Designing a nanobody against 6-carboxy-5,6,7,8-tetrahydropterin synthase

The target is 6-carboxy-5,6,7,8-tetrahydropterin synthase from an Acidobacteriota bacterium, with this sequence: MPPEFRVRVEARFEAAHFLREYRGISEPLHGHSYKVEAELAARGGGVDGDAIAVDFVSAKRKLELLAKRLDYGCINDVAPFTEINPSAENIAEWFARELQQAVDDENAVVTAVTVWEGPVNSVTYTP

The starting binder is a nanobody of 113 residues: QVQLQESGGGLVQAGGSLRLSCAASGNPKVFRVLGWYRQAPGKEREFVAAISFLGTTDYADSVKGRFTISRDNAKNTVYLQMNSLKPEDTAVYYCASILFDYWGQGTQVTVSS

This is the structural model for those sequences.
Amino acid sequence: MPPEFRVRVEARFEAAHFLREYRGISEPLHGHSYKVEAELAARGGGVDGDAIAVDFVSAKRKLELLAKRLDYGCINDVAPFTEINPSAENIAEWFARELQQAVDDENAVVTAVTVWEGPVNSVTYTP
Amino acid sequence: QVQLQESGGGLVQAGGSLRLSCAASGNPKVFRVLGWYRQAPGKEREFVAAISFLGTTDYADSVKGRFTISRDNAKNTVYLQMNSLKPEDTAVYYCASILFDYWGQGTQVTVSS
Repeated sequence: MPPEFRVRVEARFEAAHFLREYRGISEPLHGHSYKVEAELAARGGGVDGDAIAVDFVSAKRKLELLAKRLDYGCINDVAPFTEINPSAENIAEWFARELQQAVDDENAVVTAVTVWEGPVNSVTYTP
Repeated sequence: QVQLQESGGGLVQAGGSLRLSCAASGNPKVFRVLGWYRQAPGKEREFVAAISFLGTTDYADSVKGRFTISRDNAKNTVYLQMNSLKPEDTAVYYCASILFDYWGQGTQVTVSS
């Protein structure tokens, strides 16, 4: 079995959100300090000819661009969150899908995304 | 320097109207999501309304239909139009940055019977 390397990159952003009719109650618009961590691996495992599994400089840059779309704003303003609730679960899935699209040409697979609301609470999505 | 300055408070008869203003200055990223909170004597501060830079709004249930939040992004100013005022709306009203811990000094609203 070839060795599997998992590259982890992270980005941070400050954003407000509210959950529409969450459990029958509208919550007020409020903010969190978010951290998003993504794990990536090379398709098929291992490393390339330059001994790199995933270019973490490129992956981190792309993750930061996605985070910037939410940063200093209201997540409910950003599709698909204009329609679905911006829960940590849905945000994690959104990052995973968008990051995978951004890295499809880099022989990389997004294997997990973890979204942190503040320092201790998180949700991990595994595609 | 970040500053939030409320104005427009005062004394009004029940059923009347007031319009509060909040002028923001300093780092504009801090003001992309602004809101109003209020605190009556002896009570906890409570959420009233908030607005995002793109105009998405959220209101406390107790004020829906009576209060309208709006913003003028060119002036970095947020407004709270308060109609059909009731004595229970009496409070100090605070403008705040939703994403950061910046608060104005507050403006008193008093609704008399």

The site combines target strand residues Glu14 to Ala16 and His30 with loop residues Phe18, Ser26 to Leu29 and Tyr72 to Cys74, plus Asp77 on a helix. Each chain is numbered sequentially, without an antibody numbering scheme. All structures and binding outcomes here are computational estimates, and none has been measured.

In the nanobody's CDR1, Lys29 and Arg32 lie against target Tyr72, and Val33 meets target Ala16, Leu29 and Gly73. Framework Phe47 rests on target Pro28. In CDR2, Ala50 and Asp58 touch target Leu29, while Ser52, Leu54 and Thr56 gather around target Asp77. CDR3 brings Ile98, Leu99 and Phe100 to the target's strands and Tyr72. Each mutant is made from and compared with the current lead, initially this starting design.

The first mutant, A50L/S52T, ranks far lower than the start. Binder Ala50 originally touches target Leu29, while Ser52 sits against target Cys74 and hydrogen bonds to Asp77. The model cannot place the mutant reliably. Since threonine keeps a hydroxyl, added bulk at one or both positions is a plausible cause.

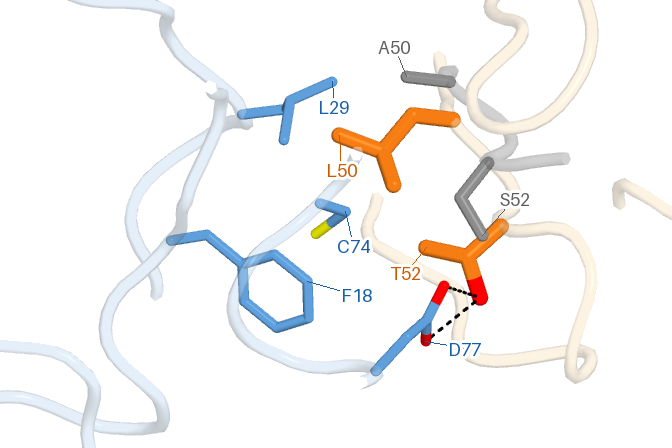
A50L/S52T near target Phe18, Leu29, Cys74 and Asp77, with old side chains gray, new ones orange and target residues blue. Each close-up shows one of several predicted models, with close polar atoms joined by dashes; the discussion ignores those that don't recur across predictions.

A50W/D58V is strongly disfavored by the calculation. Both original residues touch target Leu29, and binder Asp58 also hydrogen bonds to its backbone. No dependable complex emerges. Tryptophan may be too large for the space alanine occupies, and the valine side chain cannot form a hydrogen bond.

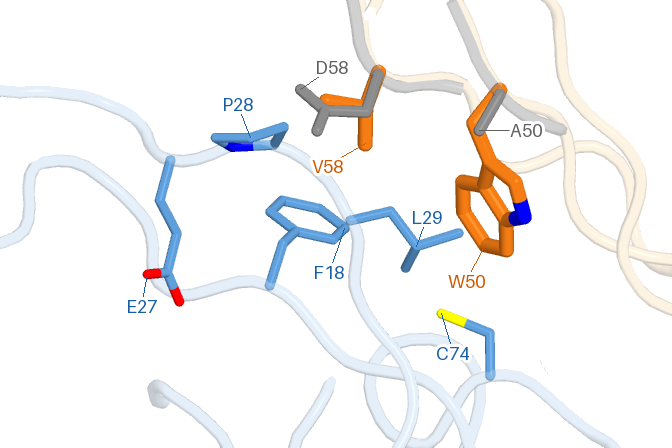
A50W/D58V beside target Phe18, Pro28 and Leu29.

With S52E/L99E/F100P, the nanobody is far less likely to bind, by the model. In the current lead, Leu99 contacts target Ala15, Ala16 and Tyr72, and Phe100 contacts target Glu14 and Tyr72. The mutant's position is uncertain, but charge suggests two problems: binder Glu52 would face acidic target Asp77, and Glu99 would enter a largely nonpolar patch. Proline also removes an aromatic ring and constrains CDR3.

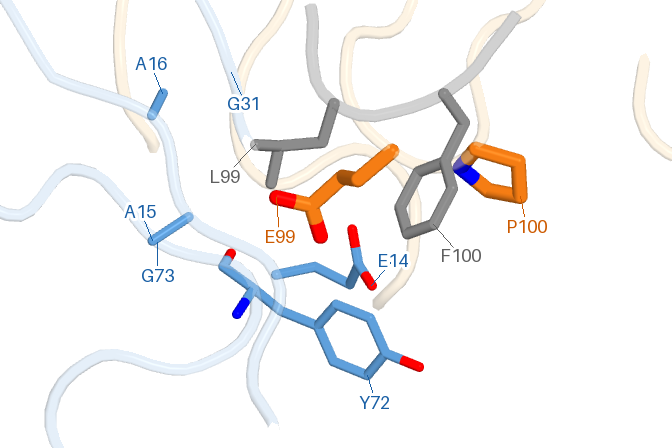
L99E/F100P overlaid on the earlier pose, near target Glu14, Ala16 and Tyr72.

K29L/F53Y ranks higher and becomes the current lead. Binder Leu29 lies against target Tyr72 as lysine did, and an uncharged, hydrophobic side chain may suit that ring better. Neither phenylalanine nor tyrosine at binder position 53 holds a consistent target contact. Elsewhere, binder Asp58 gains contact with target Phe18, while Arg32 loosens its packing against target Tyr72 and Phe100 loses target Glu14. Position 29 offers the more direct explanation, although neither mutation is tested alone.

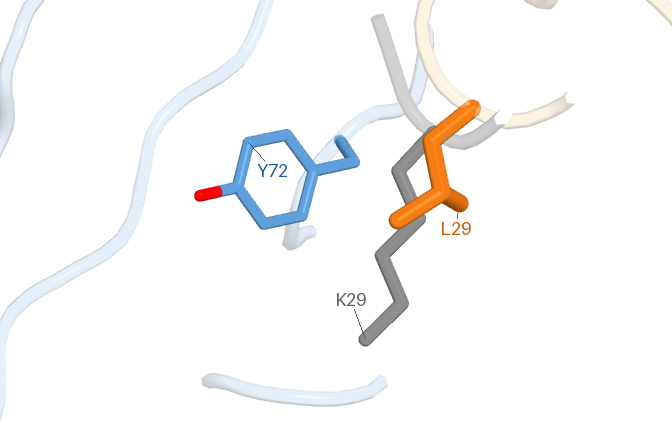
K29L beside target Tyr72.

I98S/F100L is predicted to destabilize the complex severely. Binder Ile98 normally leans on target His30, and Phe100 on target Tyr72. Both replacements are smaller, and serine is polar, so lost packing in CDR3 may explain why the model finds no convincing arrangement.

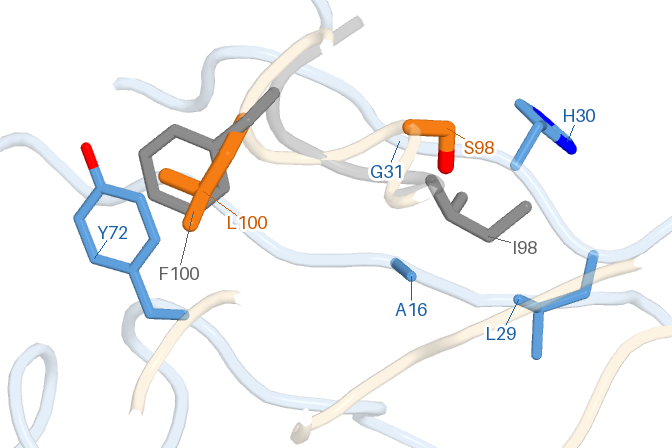
I98S/F100L with target Ala16, His30 and Tyr72.

The calculation strongly disfavors S52N/L54I/T57G. In the current lead, Ser52 and Leu54 both meet target Asp77, while Thr57 only grazes target Phe18. The new contacts cannot be assigned. Asparagine may be too long to reproduce serine's hydrogen bond, while branching near the backbone at 54 and a flexible glycine at 57 could reshape CDR2.

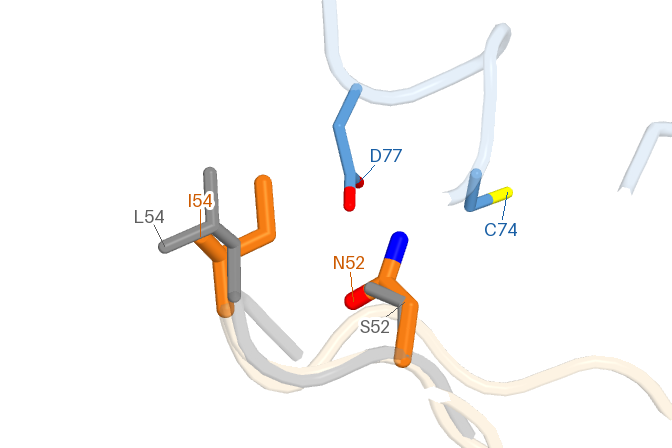
S52N/L54I superimposed on the earlier pose, beside target Cys74 and Asp77.

V33K/T57F/L99I ranks far below the current lead. Binder Val33 and Leu99 share a nonpolar patch around target Ala16, and the mutant has no reliable placement there. Lysine would probably bury a charge. The different branching of isoleucine, or the large ring at peripheral position 57, could also contribute.

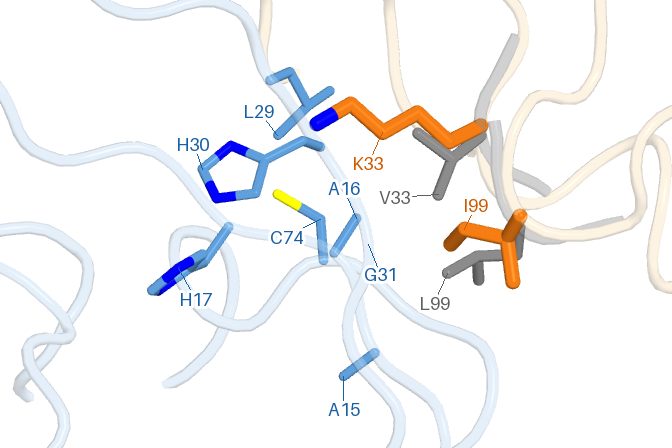
V33K/L99I on the earlier pose, with target Ala15, Ala16, Leu29 and His30.

L54V/L99Q is predicted to be very harmful. Valine shortens the binder side chain that reaches target Asp77, and glutamine puts a polar amide where leucine meets target Ala15, Ala16 and Tyr72. The bound geometry is unresolved, but those alanine methyl groups would offer little in return for stripping water from an amide.

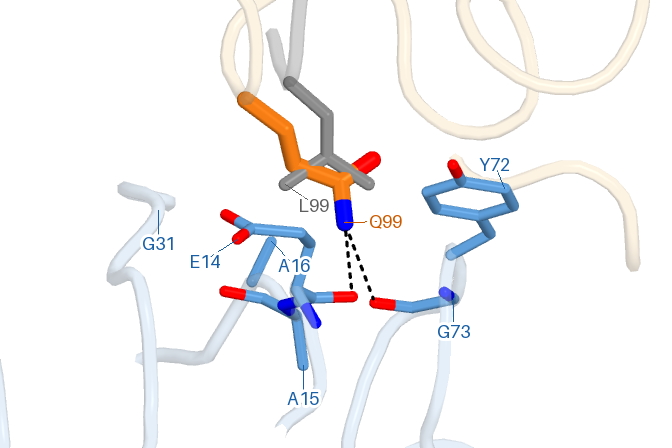
L99Q among target Ala15, Ala16, Tyr72 and Gly73.

By the model, A50W/I98A/F100D is much less likely to bind. It alters the binder's contacts with target Leu29, His30 and Tyr72 at once, and no trustworthy structure results. Tryptophan may crowd the first, while alanine and aspartate remove hydrophobic surface from the other two. Their separate costs are unknown.

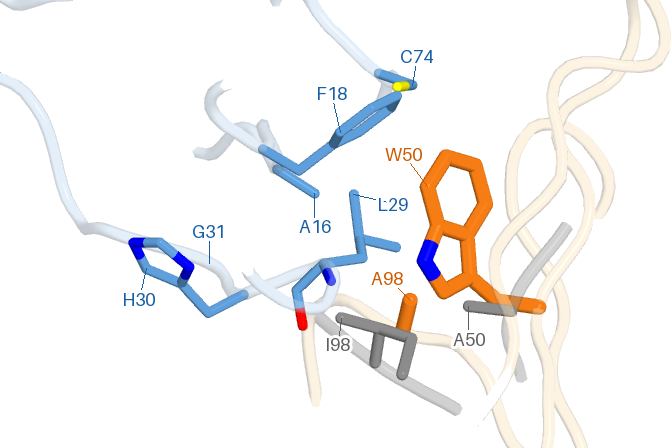
A50W/I98A near target Phe18, Leu29 and His30.

R32K/D58S/Y59K ranks about level with the current lead and is not carried forward. Binder Lys32 only brushes target Tyr72, much like the arginine before it. Ser58 keeps the packing and backbone hydrogen bond with target Leu29, loses Phe18, and adds a bond to the backbone of Glu27. At binder position 59, a backbone hydrogen bond to target Ser26 fades to a marginal contact. The gains and losses may cancel, and the model evidently does not require a negative charge at 58.

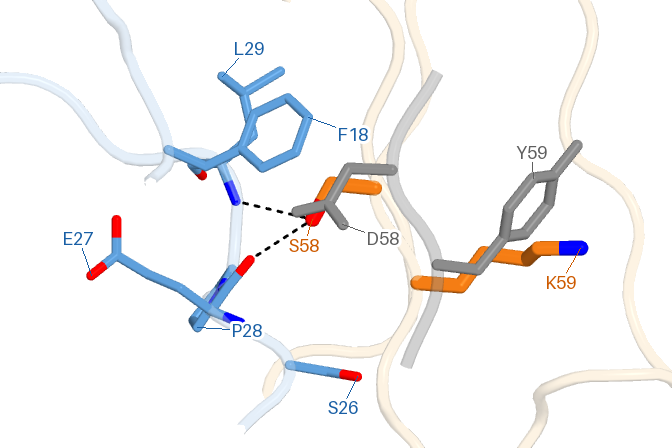
D58S/Y59K alongside target Phe18 and Ser26 to Leu29.

A50Y/S52K falls far down the ranking. Two small binder residues, touching target Leu29, Cys74 and Asp77, give way to large ones, and the model cannot settle on a complex. Lysine might seem a natural partner for target Asp77, but a salt bridge needs room to form, and that room may be missing here.

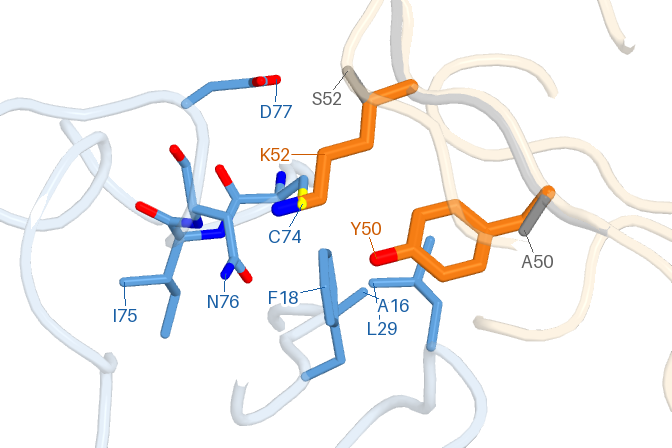
A50Y/S52K overlaid on the earlier pose, near target Leu29, Cys74 and Asp77.

For R32G/L54W/I98L, the prediction is a much less stable complex. Binder Arg32 has little contact left to lose, though glycine could loosen CDR1. Tryptophan adds considerable bulk beside target Asp77, and leucine changes the shape presented to target His30. Without a credible bound structure, the contacts do not single out a cause.

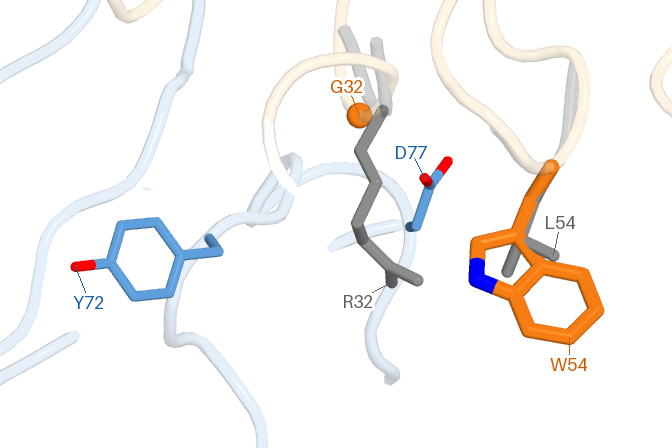
R32G/L54W on the earlier pose, with target Tyr72 and Asp77.

S52H/T57Y/D58M is heavily disfavored by the calculation. Histidine replaces the small binder hydroxyl that bonds to target Asp77, and methionine removes the carboxylate that meets the backbone of target Leu29. Tyrosine enlarges a residue at the edge of target Phe18. The mutant's placement is unclear, perhaps because CDR2 becomes both bulkier and poorer at hydrogen bonding.

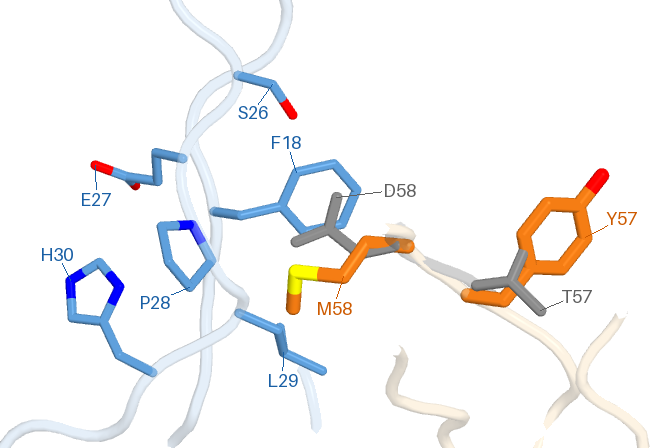
T57Y/D58M superimposed on the earlier pose, near target Phe18, Pro28 and Leu29.

L29Y/T56I ranks much lower. Binder Leu29 contacts target Tyr72, while Thr56 touches target Phe18 and hydrogen bonds to Asp77. The new contacts are too uncertain to read. Isoleucine retains threonine's branching but lacks its hydroxyl, making the lost bond a likely factor, although the larger ring at binder position 29 may also matter.

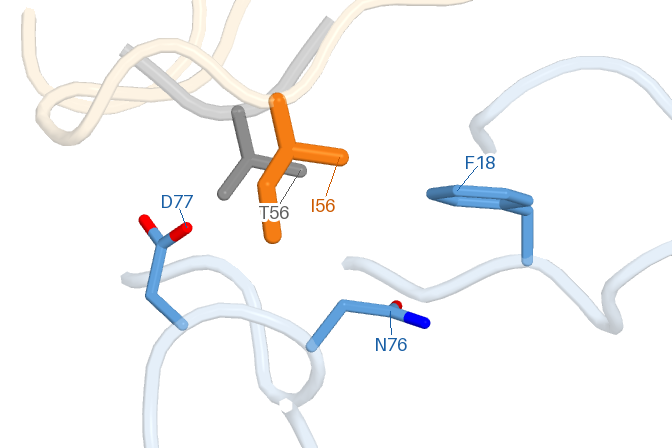
T56I beside target Phe18, Asn76 and Asp77.

L54G/D58N/D101G is predicted to be helpful and becomes the current lead, retaining K29L/F53Y. Binder Gly54 trades side-chain packing for a backbone hydrogen bond to target Asp77. Nearby, Thr56 adds its own backbone bond to that aspartate and a contact with target Cys74. Glycine's conformational freedom may let the loop wrap more closely around the carboxylate.

Binder Asn58 keeps the contacts with target Phe18 and Leu29, and adds packing against Pro28 and a hydrogen bond to the backbone of Glu27. An amide can both donate and accept hydrogen bonds, which plausibly suits this stretch of backbone. Binder position 101 has no persistent target contact before or after. The predicted gain belongs to the three mutations together.

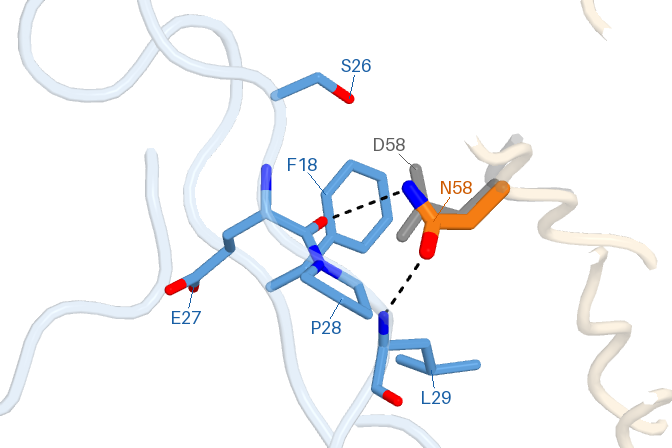
D58N with target Phe18, Glu27, Pro28 and Leu29.

G54K/T56D makes binding far less likely, by the model. Both original residues hydrogen bond to target Asp77, and the mutant yields no well-defined complex. Aspartate at binder position 56 would replace a hydroxyl donor with a repelling charge, while lysine may resist the backbone shape that glycine allows.

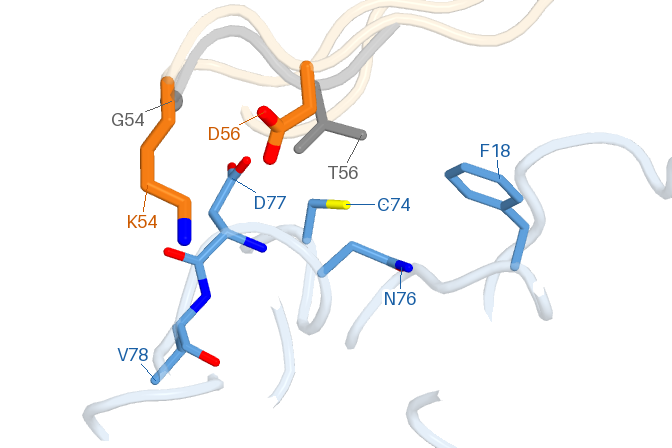
G54K/T56D overlaid on the earlier pose, near target Phe18, Cys74 and Asp77.

A50W/Y53R is predicted to be strongly destabilizing. Binder Ala50 sits against target Leu29, whereas Tyr53 only skims target Asp77. The model again cannot position a mutant with a large residue at 50. Crowding would fit every replacement tried there, though each comes with other mutations and arginine may contribute here.

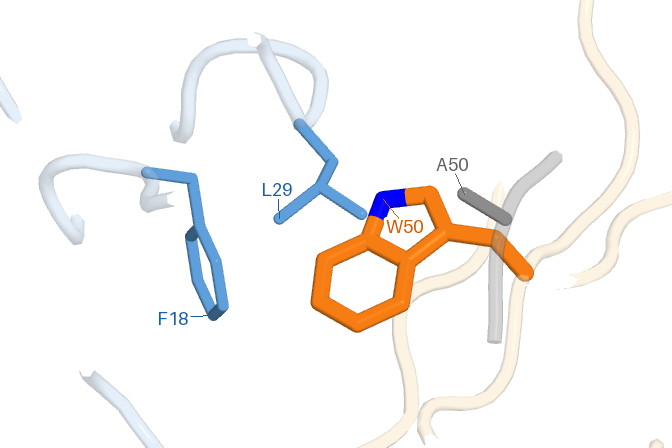
A50W next to target Phe18 and Leu29.

The best design overall is K29L/F53Y/L54G/D58N/D101G. It ranks far higher than the start, and its interface is predicted with moderate confidence. Its sequence is: QVQLQESGGGLVQAGGSLRLSCAASGNPLVFRVLGWYRQAPGKEREFVAAISYGGTTNYADSVKGRFTISRDNAKNTVYLQMNSLKPEDTAVYYCASILFGYWGQGTQVTVSS

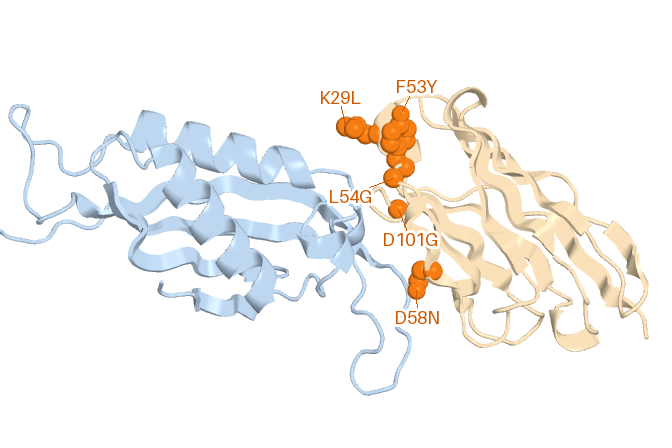
The final complex, with the target pale blue, the binder pale orange and side chains that differ from the start as orange spheres.

For this target, the predictions favor a compact CDR2 that supplies hydrogen bonds. Target Asp77 is met by the hydroxyls of binder Ser52 and Thr56 and the backbones of Gly54 and Thr56. The target backbone at Glu27 and Leu29 suits a small polar residue at binder position 58, with asparagine present in the best design. Binder Ala50, against target Leu29, appears best kept small.

Around these bonds, the predictions favor hydrophobic contacts: binder Leu29 and Phe100 on target Tyr72, Val33 and Leu99 around target Ala16, Phe47 on target Pro28, and Ile98 on target His30. They disfavor mutants that enlarge binder positions 50 or 52, put an acid near target Asp77, make 56 or 58 nonpolar, charge position 33, or disturb the CDR3 trio at 98 to 100. Because every mutant combines several mutations, these preferences remain inferences, best supported where a pattern recurs with different partners.